# Nanobody variants against a YCII-related domain-containing protein

Target, a YCII-related domain-containing protein from Micrococcales: MIAVIASFTDDPARLELRPRHRERLVELHEQGLVVAAGPFGDQSGSLVLFDTDDLDEVRAAIDADPYYSAPGVTVETIQPWSIIAGAIG

Starting nanobody, numbered sequentially along the chain: QVQLQESGGGLVQAGGSLRLSCAASGFISSLAFVGWYRQAPGKEREFVAAIMRDGSLFYADSVKGRFTISRDNAKNTVYLQMNSLKPEDTAVYYCAAAQSRGLTNTTYWGQGTQVTVSS

This is the structural model for those sequences.
């Protein structure tokens, strides 16, 4: 799995692009590429977990989503990640 | 570094039109986001419209159907055509662009151009 963490600052463009971004996350989940996605509880950022080990596939998904290009959205982390304990899904 | 320069602001009567230009000092086609914001006195800056690298367009609900954003890559310029202008459109209009390099997303701002719509 690959974890993607973004951080947010106050910029109104993020909120304008967010509905389409959320629709895209649902689509990717239904396709099996995204295991889980959601904002942090304080809305300071987000976590998306991809069910792939292919970093280029994850980067392509980020590049195809206008949300990650908006002012006030920064991709902080793209990291391989493994479950040692527990389960997601 | 990207430098942005707005132009085309001015005074116009309600119902009139203006076209704003945002000229970039770099390749505007390589920018992930180019957009317009506006700020009226005593109010927070608000989003107006954006054009993405892939050509996708986004508009605030308050301007849909009246404003059109477009890009001319040969002139390194983004335009905001503003029709059916209303007094509530009065604001300083800012051009902004976002450039992503790896994990860094840098936003560049123009200095702004005043649009005043008289009743």

The structures and binding effects described here all came from prediction, and none was measured.

Step 1. Were the binder to take on F33→L, the predicted result would be a loss of binding relative to the starting design, the initial reference. F33, in CDR1, rested against target A13 and P71, whereas the leucine variant could not be placed reliably on the target. Leucine kept the hydrophobicity but gave up the flat ring, a shape that often pairs well with proline.

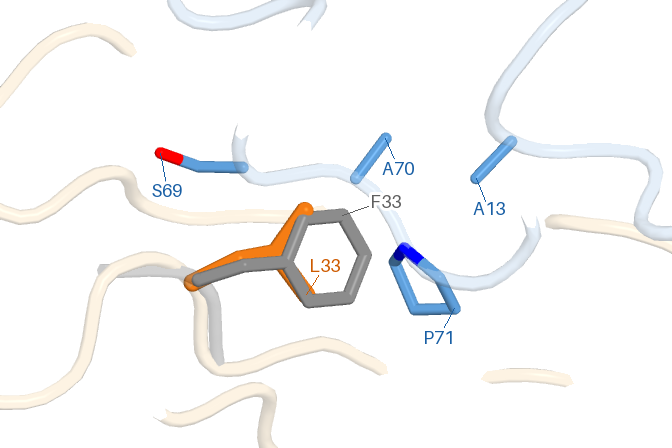
Binder F33→L, overlaid on the reference pose, with the old side chain gray, the new one orange and target A13, S69, A70 and P71 blue. In every panel, a dashed line is a polar contact in that particular model; the text goes by what most predictions agree on, which may be fewer bonds.

Step 2. The predicted effect of A98→K was weaker binding. The methyl group of A98, in CDR3, touched target P71, and with lysine the model found no dependable binding mode. A long, charged side chain was presumably hard to accommodate against that nonpolar ring.

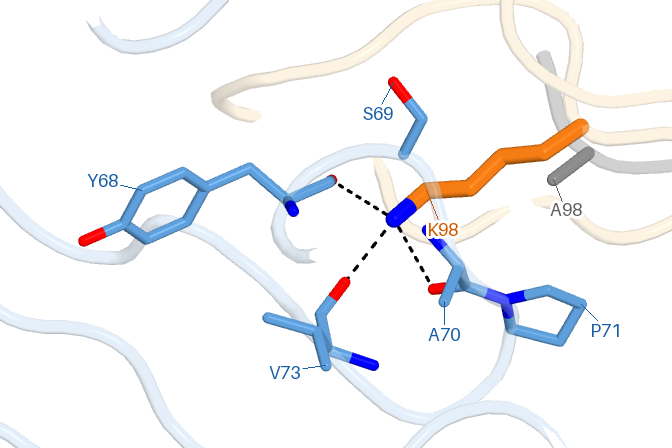
Binder A98→K beside target Y68, S69, A70, P71 and V73.

Step 3. The computed effect of F33→Y + S100→L on binding was strongly detrimental. In the reference, F33 met target A13 and P71, while S100 in CDR3 only grazed target Y68. The variant's placement was uncertain. Burying a hydroxyl at 33 or exposing a leucine at 100 could each have been costly, but the pair did not separate them.

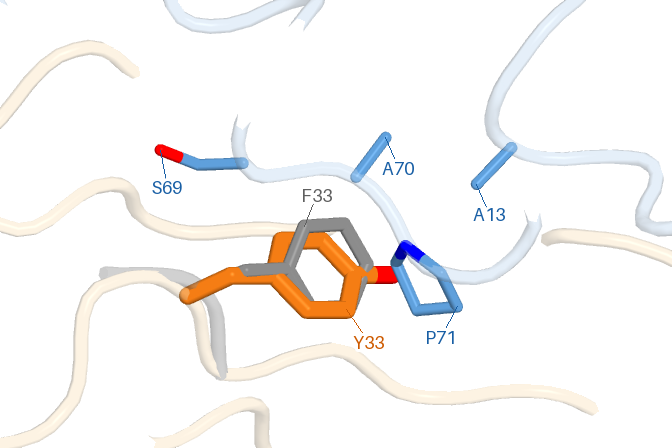
Binder F33→Y, overlaid on the reference pose, near target A13, S69, A70 and P71.

Step 4. The M52→F variant showed poorer predicted binding. M52, in CDR2, lay against target P66, and its replacement left no trustworthy model of the complex. A flexible methionine may have followed this helical surface more easily than a rigid, wider ring.

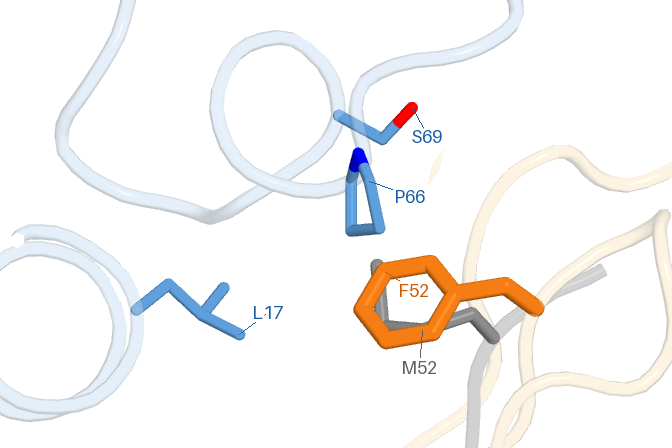
Binder M52→F beside target L17, P66 and S69.

Step 5. For the F33→V variant, the predicted affinity declined sharply. No convincing arrangement replaced the one with the ring on target A13 and P71. The loss exceeded that with leucine, plausibly because the short, β-branched valine was even less able to span the two residues.

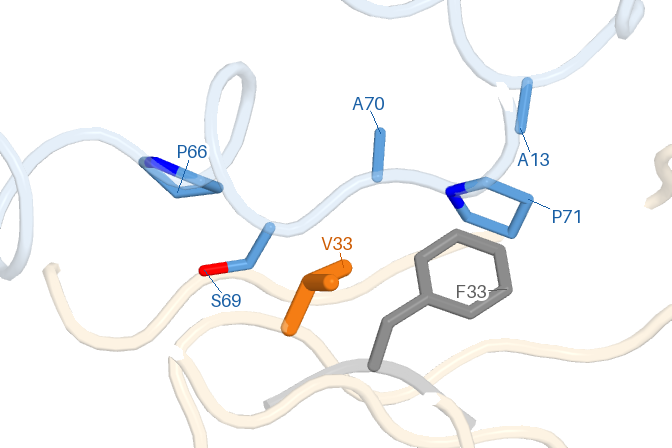
Binder F33→V with target A13, P66, S69, A70 and P71.

Step 6. F33→I + L103→Y was predicted, relative to the reference, to be detrimental to binding. It altered two hydrophobic contacts, F33 on target A13 and P71, and CDR3 residue L103 on the target's strand residues V75 and I78. The new contacts could not be assigned with confidence. The earlier results at 33 made isoleucine a suspect, but the tyrosine's share remained unknown.

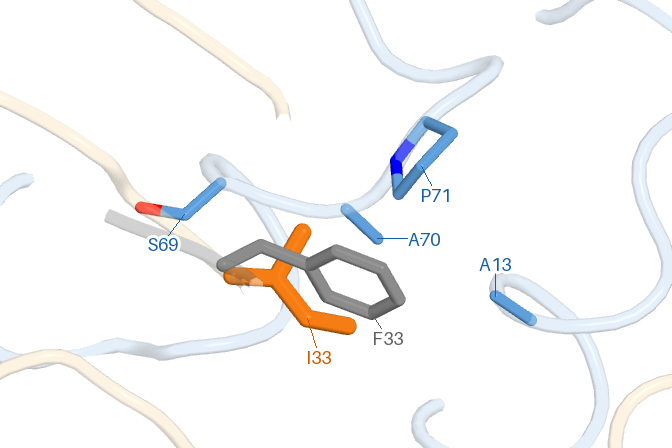
Binder F33→I, overlaid on the reference pose, near target A13, S69, A70 and P71.

Step 7. Had the reference taken on M52→F + F58→Y, the expected result would have been a loss of binding. Both original CDR2 side chains leaned on target P66, with F58 also reaching target L17, and the double mutant had no well-defined position on the target. M52→F had been unfavorable alone, so this result said little about the tyrosine.

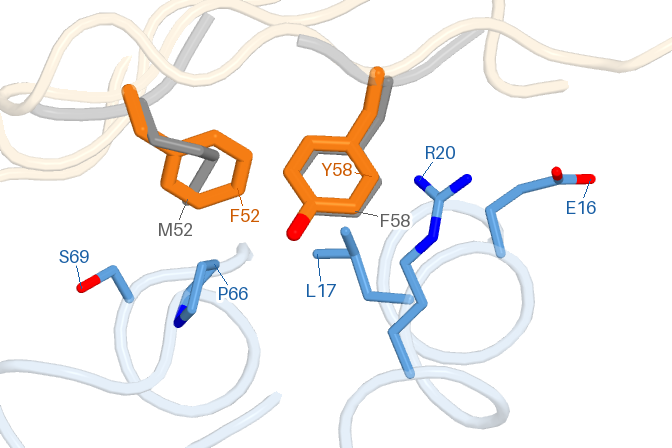
Binder M52→F + F58→Y with target E16, L17, R20, P66 and S69.

Step 8. The predicted effect of A98→P was much weaker binding. Alanine had fitted against target P71, but the proline variant yielded no reliable complex. Proline removes a backbone NH and restricts the chain, so it may have distorted the base of CDR3. The starting design remained the reference.

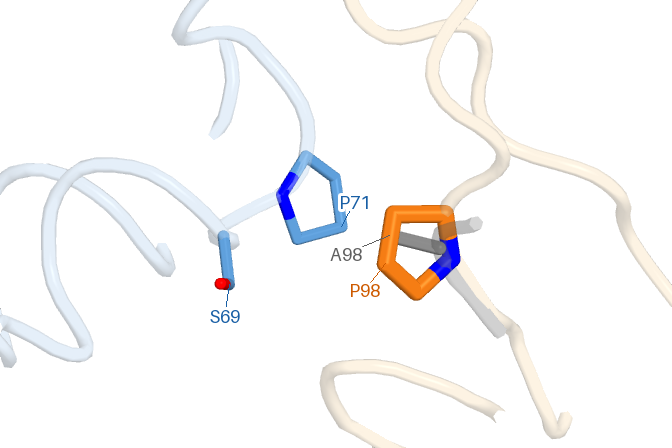
Binder A98→P, overlaid on the reference pose, near target S69 and P71.

Step 9. The modelled effect of F58→Y alone on binding was favorable. Where phenylalanine had contacted target L17 and P66, tyrosine lay against L17 and R20, and the backbone of binder L57 gained a hydrogen bond to R20. A ring with a polar tip seemed to suit this border between a leucine and an arginine. The result also pointed to M52→F as the liability in step 7. This variant became the reference.

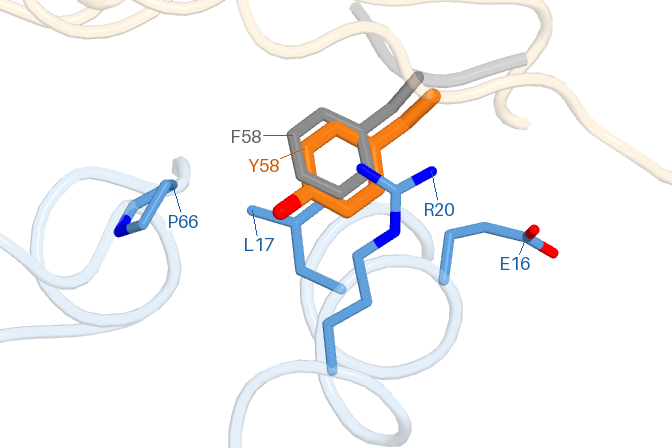
Binder F58→Y beside target E16, L17, R20 and P66.

Step 10. The N105→V variant showed far poorer predicted binding. In the reference, N105 of CDR3 hydrogen-bonded to the backbone of target S69, A70 and V73. The valine variant could not be positioned with any certainty. Its side chain cannot form hydrogen bonds, which probably cost the binder an anchor on this stretch of main chain.

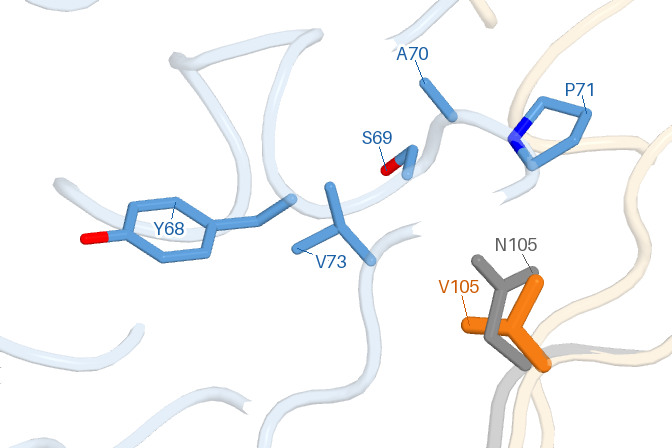
Binder N105→V with target Y68, S69, A70, P71 and V73.

Step 11. For the Y58→L variant, the computed affinity fell steeply. Tyrosine had covered target L17 and R20, and leucine gave no credible binding geometry. Since both phenylalanine and tyrosine had supported an interface, the position appeared to need a broad aromatic face.

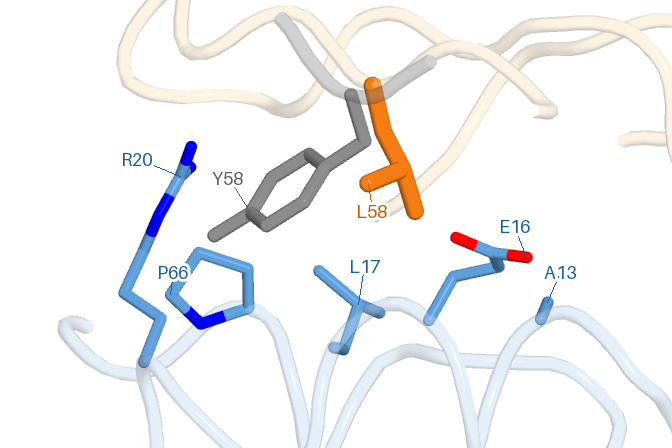
Binder Y58→L with target A13, E16, L17, R20 and P66.

Step 12. F33→V, now in the Y58 background, was predicted to be very detrimental to binding. The ring that had met target A13 and P71 was gone, and the complex was again poorly defined. The gain in CDR2 evidently did not make F33 dispensable.

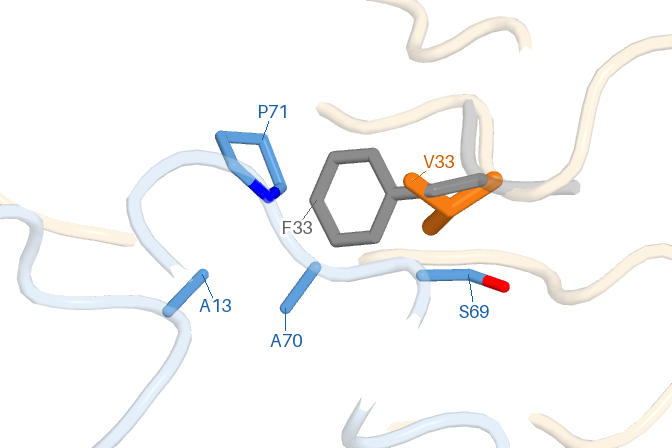
Binder F33→V, overlaid on the reference pose, near target A13, S69, A70 and P71.

Step 13. Were the binder to take on S100→A, the prediction would be essentially no change in binding. Serine had brushed target Y68 and S69, and alanine kept only a glancing contact with S69. The hydroxyl apparently contributed little, and the reference kept its serine.

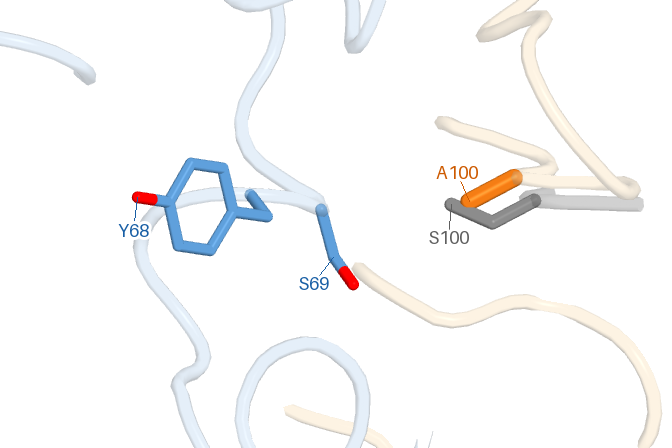
Binder S100→A beside target Y68 and S69.

Step 14. The expected effect of N105→Q was binding neither appreciably stronger nor weaker. Asparagine's hydrogen bonds to the backbone of target S69, A70 and V73 gave way to glutamine's with the backbone of Y68 and S69. Set beside the valine result, this suggested that an amide mattered more than its exact reach. The mutation was not carried forward.

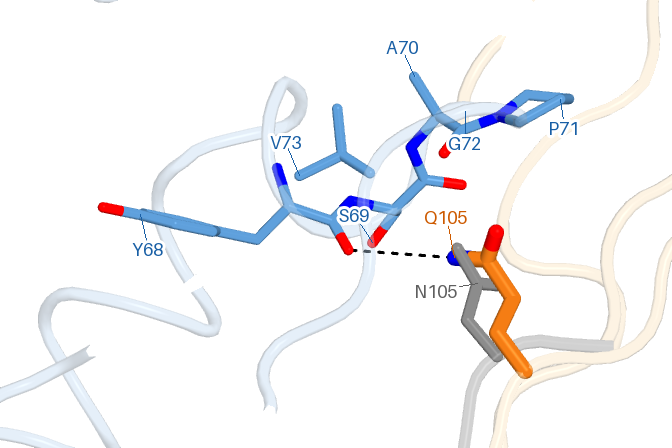
Binder N105→Q with target Y68, S69, A70, P71, G72 and V73.

Step 15. The predicted effect of S100→R on binding was favorable. Serine had scarcely reached target Y68 and S69, whereas arginine formed a salt bridge with D63 on a target helix. Length and positive charge together seemed to bring an otherwise idle position into the interface. This variant, carrying Y58 and R100, became the reference.

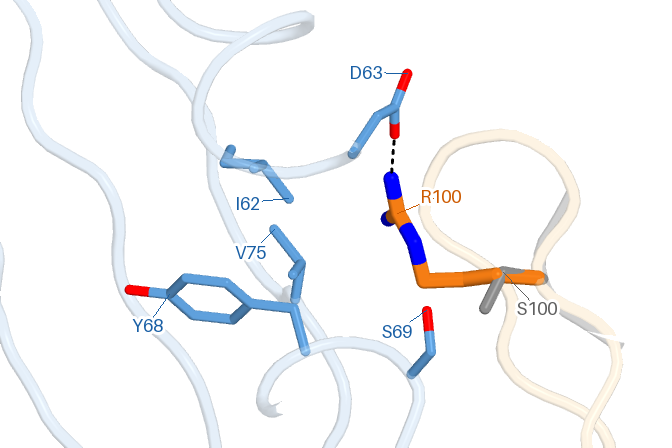
Binder S100→R with target I62, D63, Y68, S69 and V75.

Step 16. The L103→G variant showed roughly unchanged binding in the model. Leucine's hydrophobic contacts with target V75 and I78 were exchanged for a hydrogen bond between the main chains of G103 and target V75. That bond may have offset the lost side chain. The reference retained leucine.

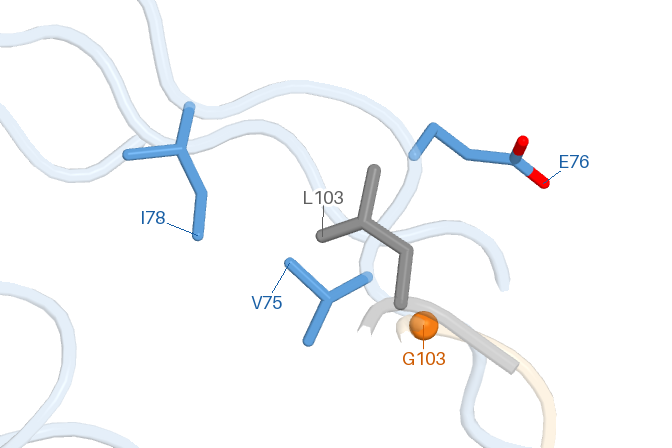
Binder L103→G beside target V75, E76 and I78.

Step 17. For the A98→V + R100→K variant, the predicted affinity improved. Valine sat against target P71 as alanine had, and lysine preserved the salt bridge to target D63. Binder N105 also gained a hydrogen bond to the backbone of target Y68 and lost the one to A70. Valine may have filled the space beside P71 better, or lysine may have let CDR3 settle differently, but neither mutation was tested alone. Both were carried forward.

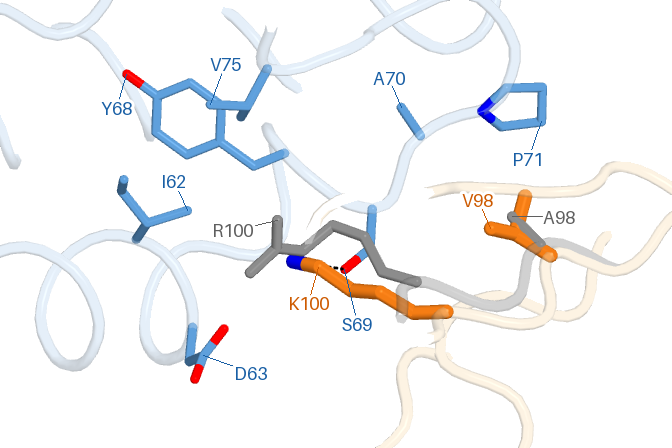
Binder A98→V + R100→K with target I62, D63, Y68, S69, A70, P71 and V75.

The best design in the series carried F58→Y + A98→V + S100→K relative to the start. It was predicted to bind far better, with moderate confidence in the modelled interface.

Final sequence: QVQLQESGGGLVQAGGSLRLSCAASGFISSLAFVGWYRQAPGKEREFVAAIMRDGSLYYADSVKGRFTISRDNAKNTVYLQMNSLKPEDTAVYYCAAVQKRGLTNTTYWGQGTQVTVSS

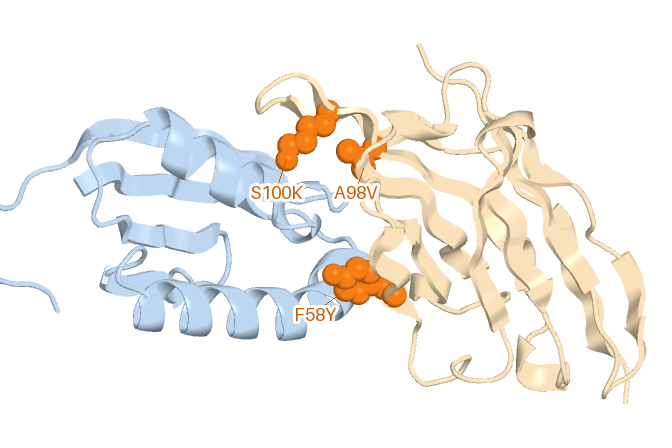
The whole final complex, with the target pale blue, the binder pale orange and the mutated side chains Y58, V98 and K100 as orange spheres.

The predictions favored a binder that surrounded target P71 with F33, a compact nonpolar residue at 98 and T107. Along the target's helices they favored methionine at binder position 52 and an aromatic ring at 58, preferably tyrosine, against L17, R20 and P66. In CDR3 they preferred a long cationic side chain at 100 to reach target D63, and an amide at 105 to bond with the target backbone, while 103 accepted either leucine or glycine. The binder's framework contributed Y37 against target D11 and P12, and F47 against P12, A13 and E16, although these, like T107, were never varied. The predictions argued against replacing F33, above all with valine, and against lysine or proline at 98, phenylalanine at 52, leucine at 58 and valine at 105.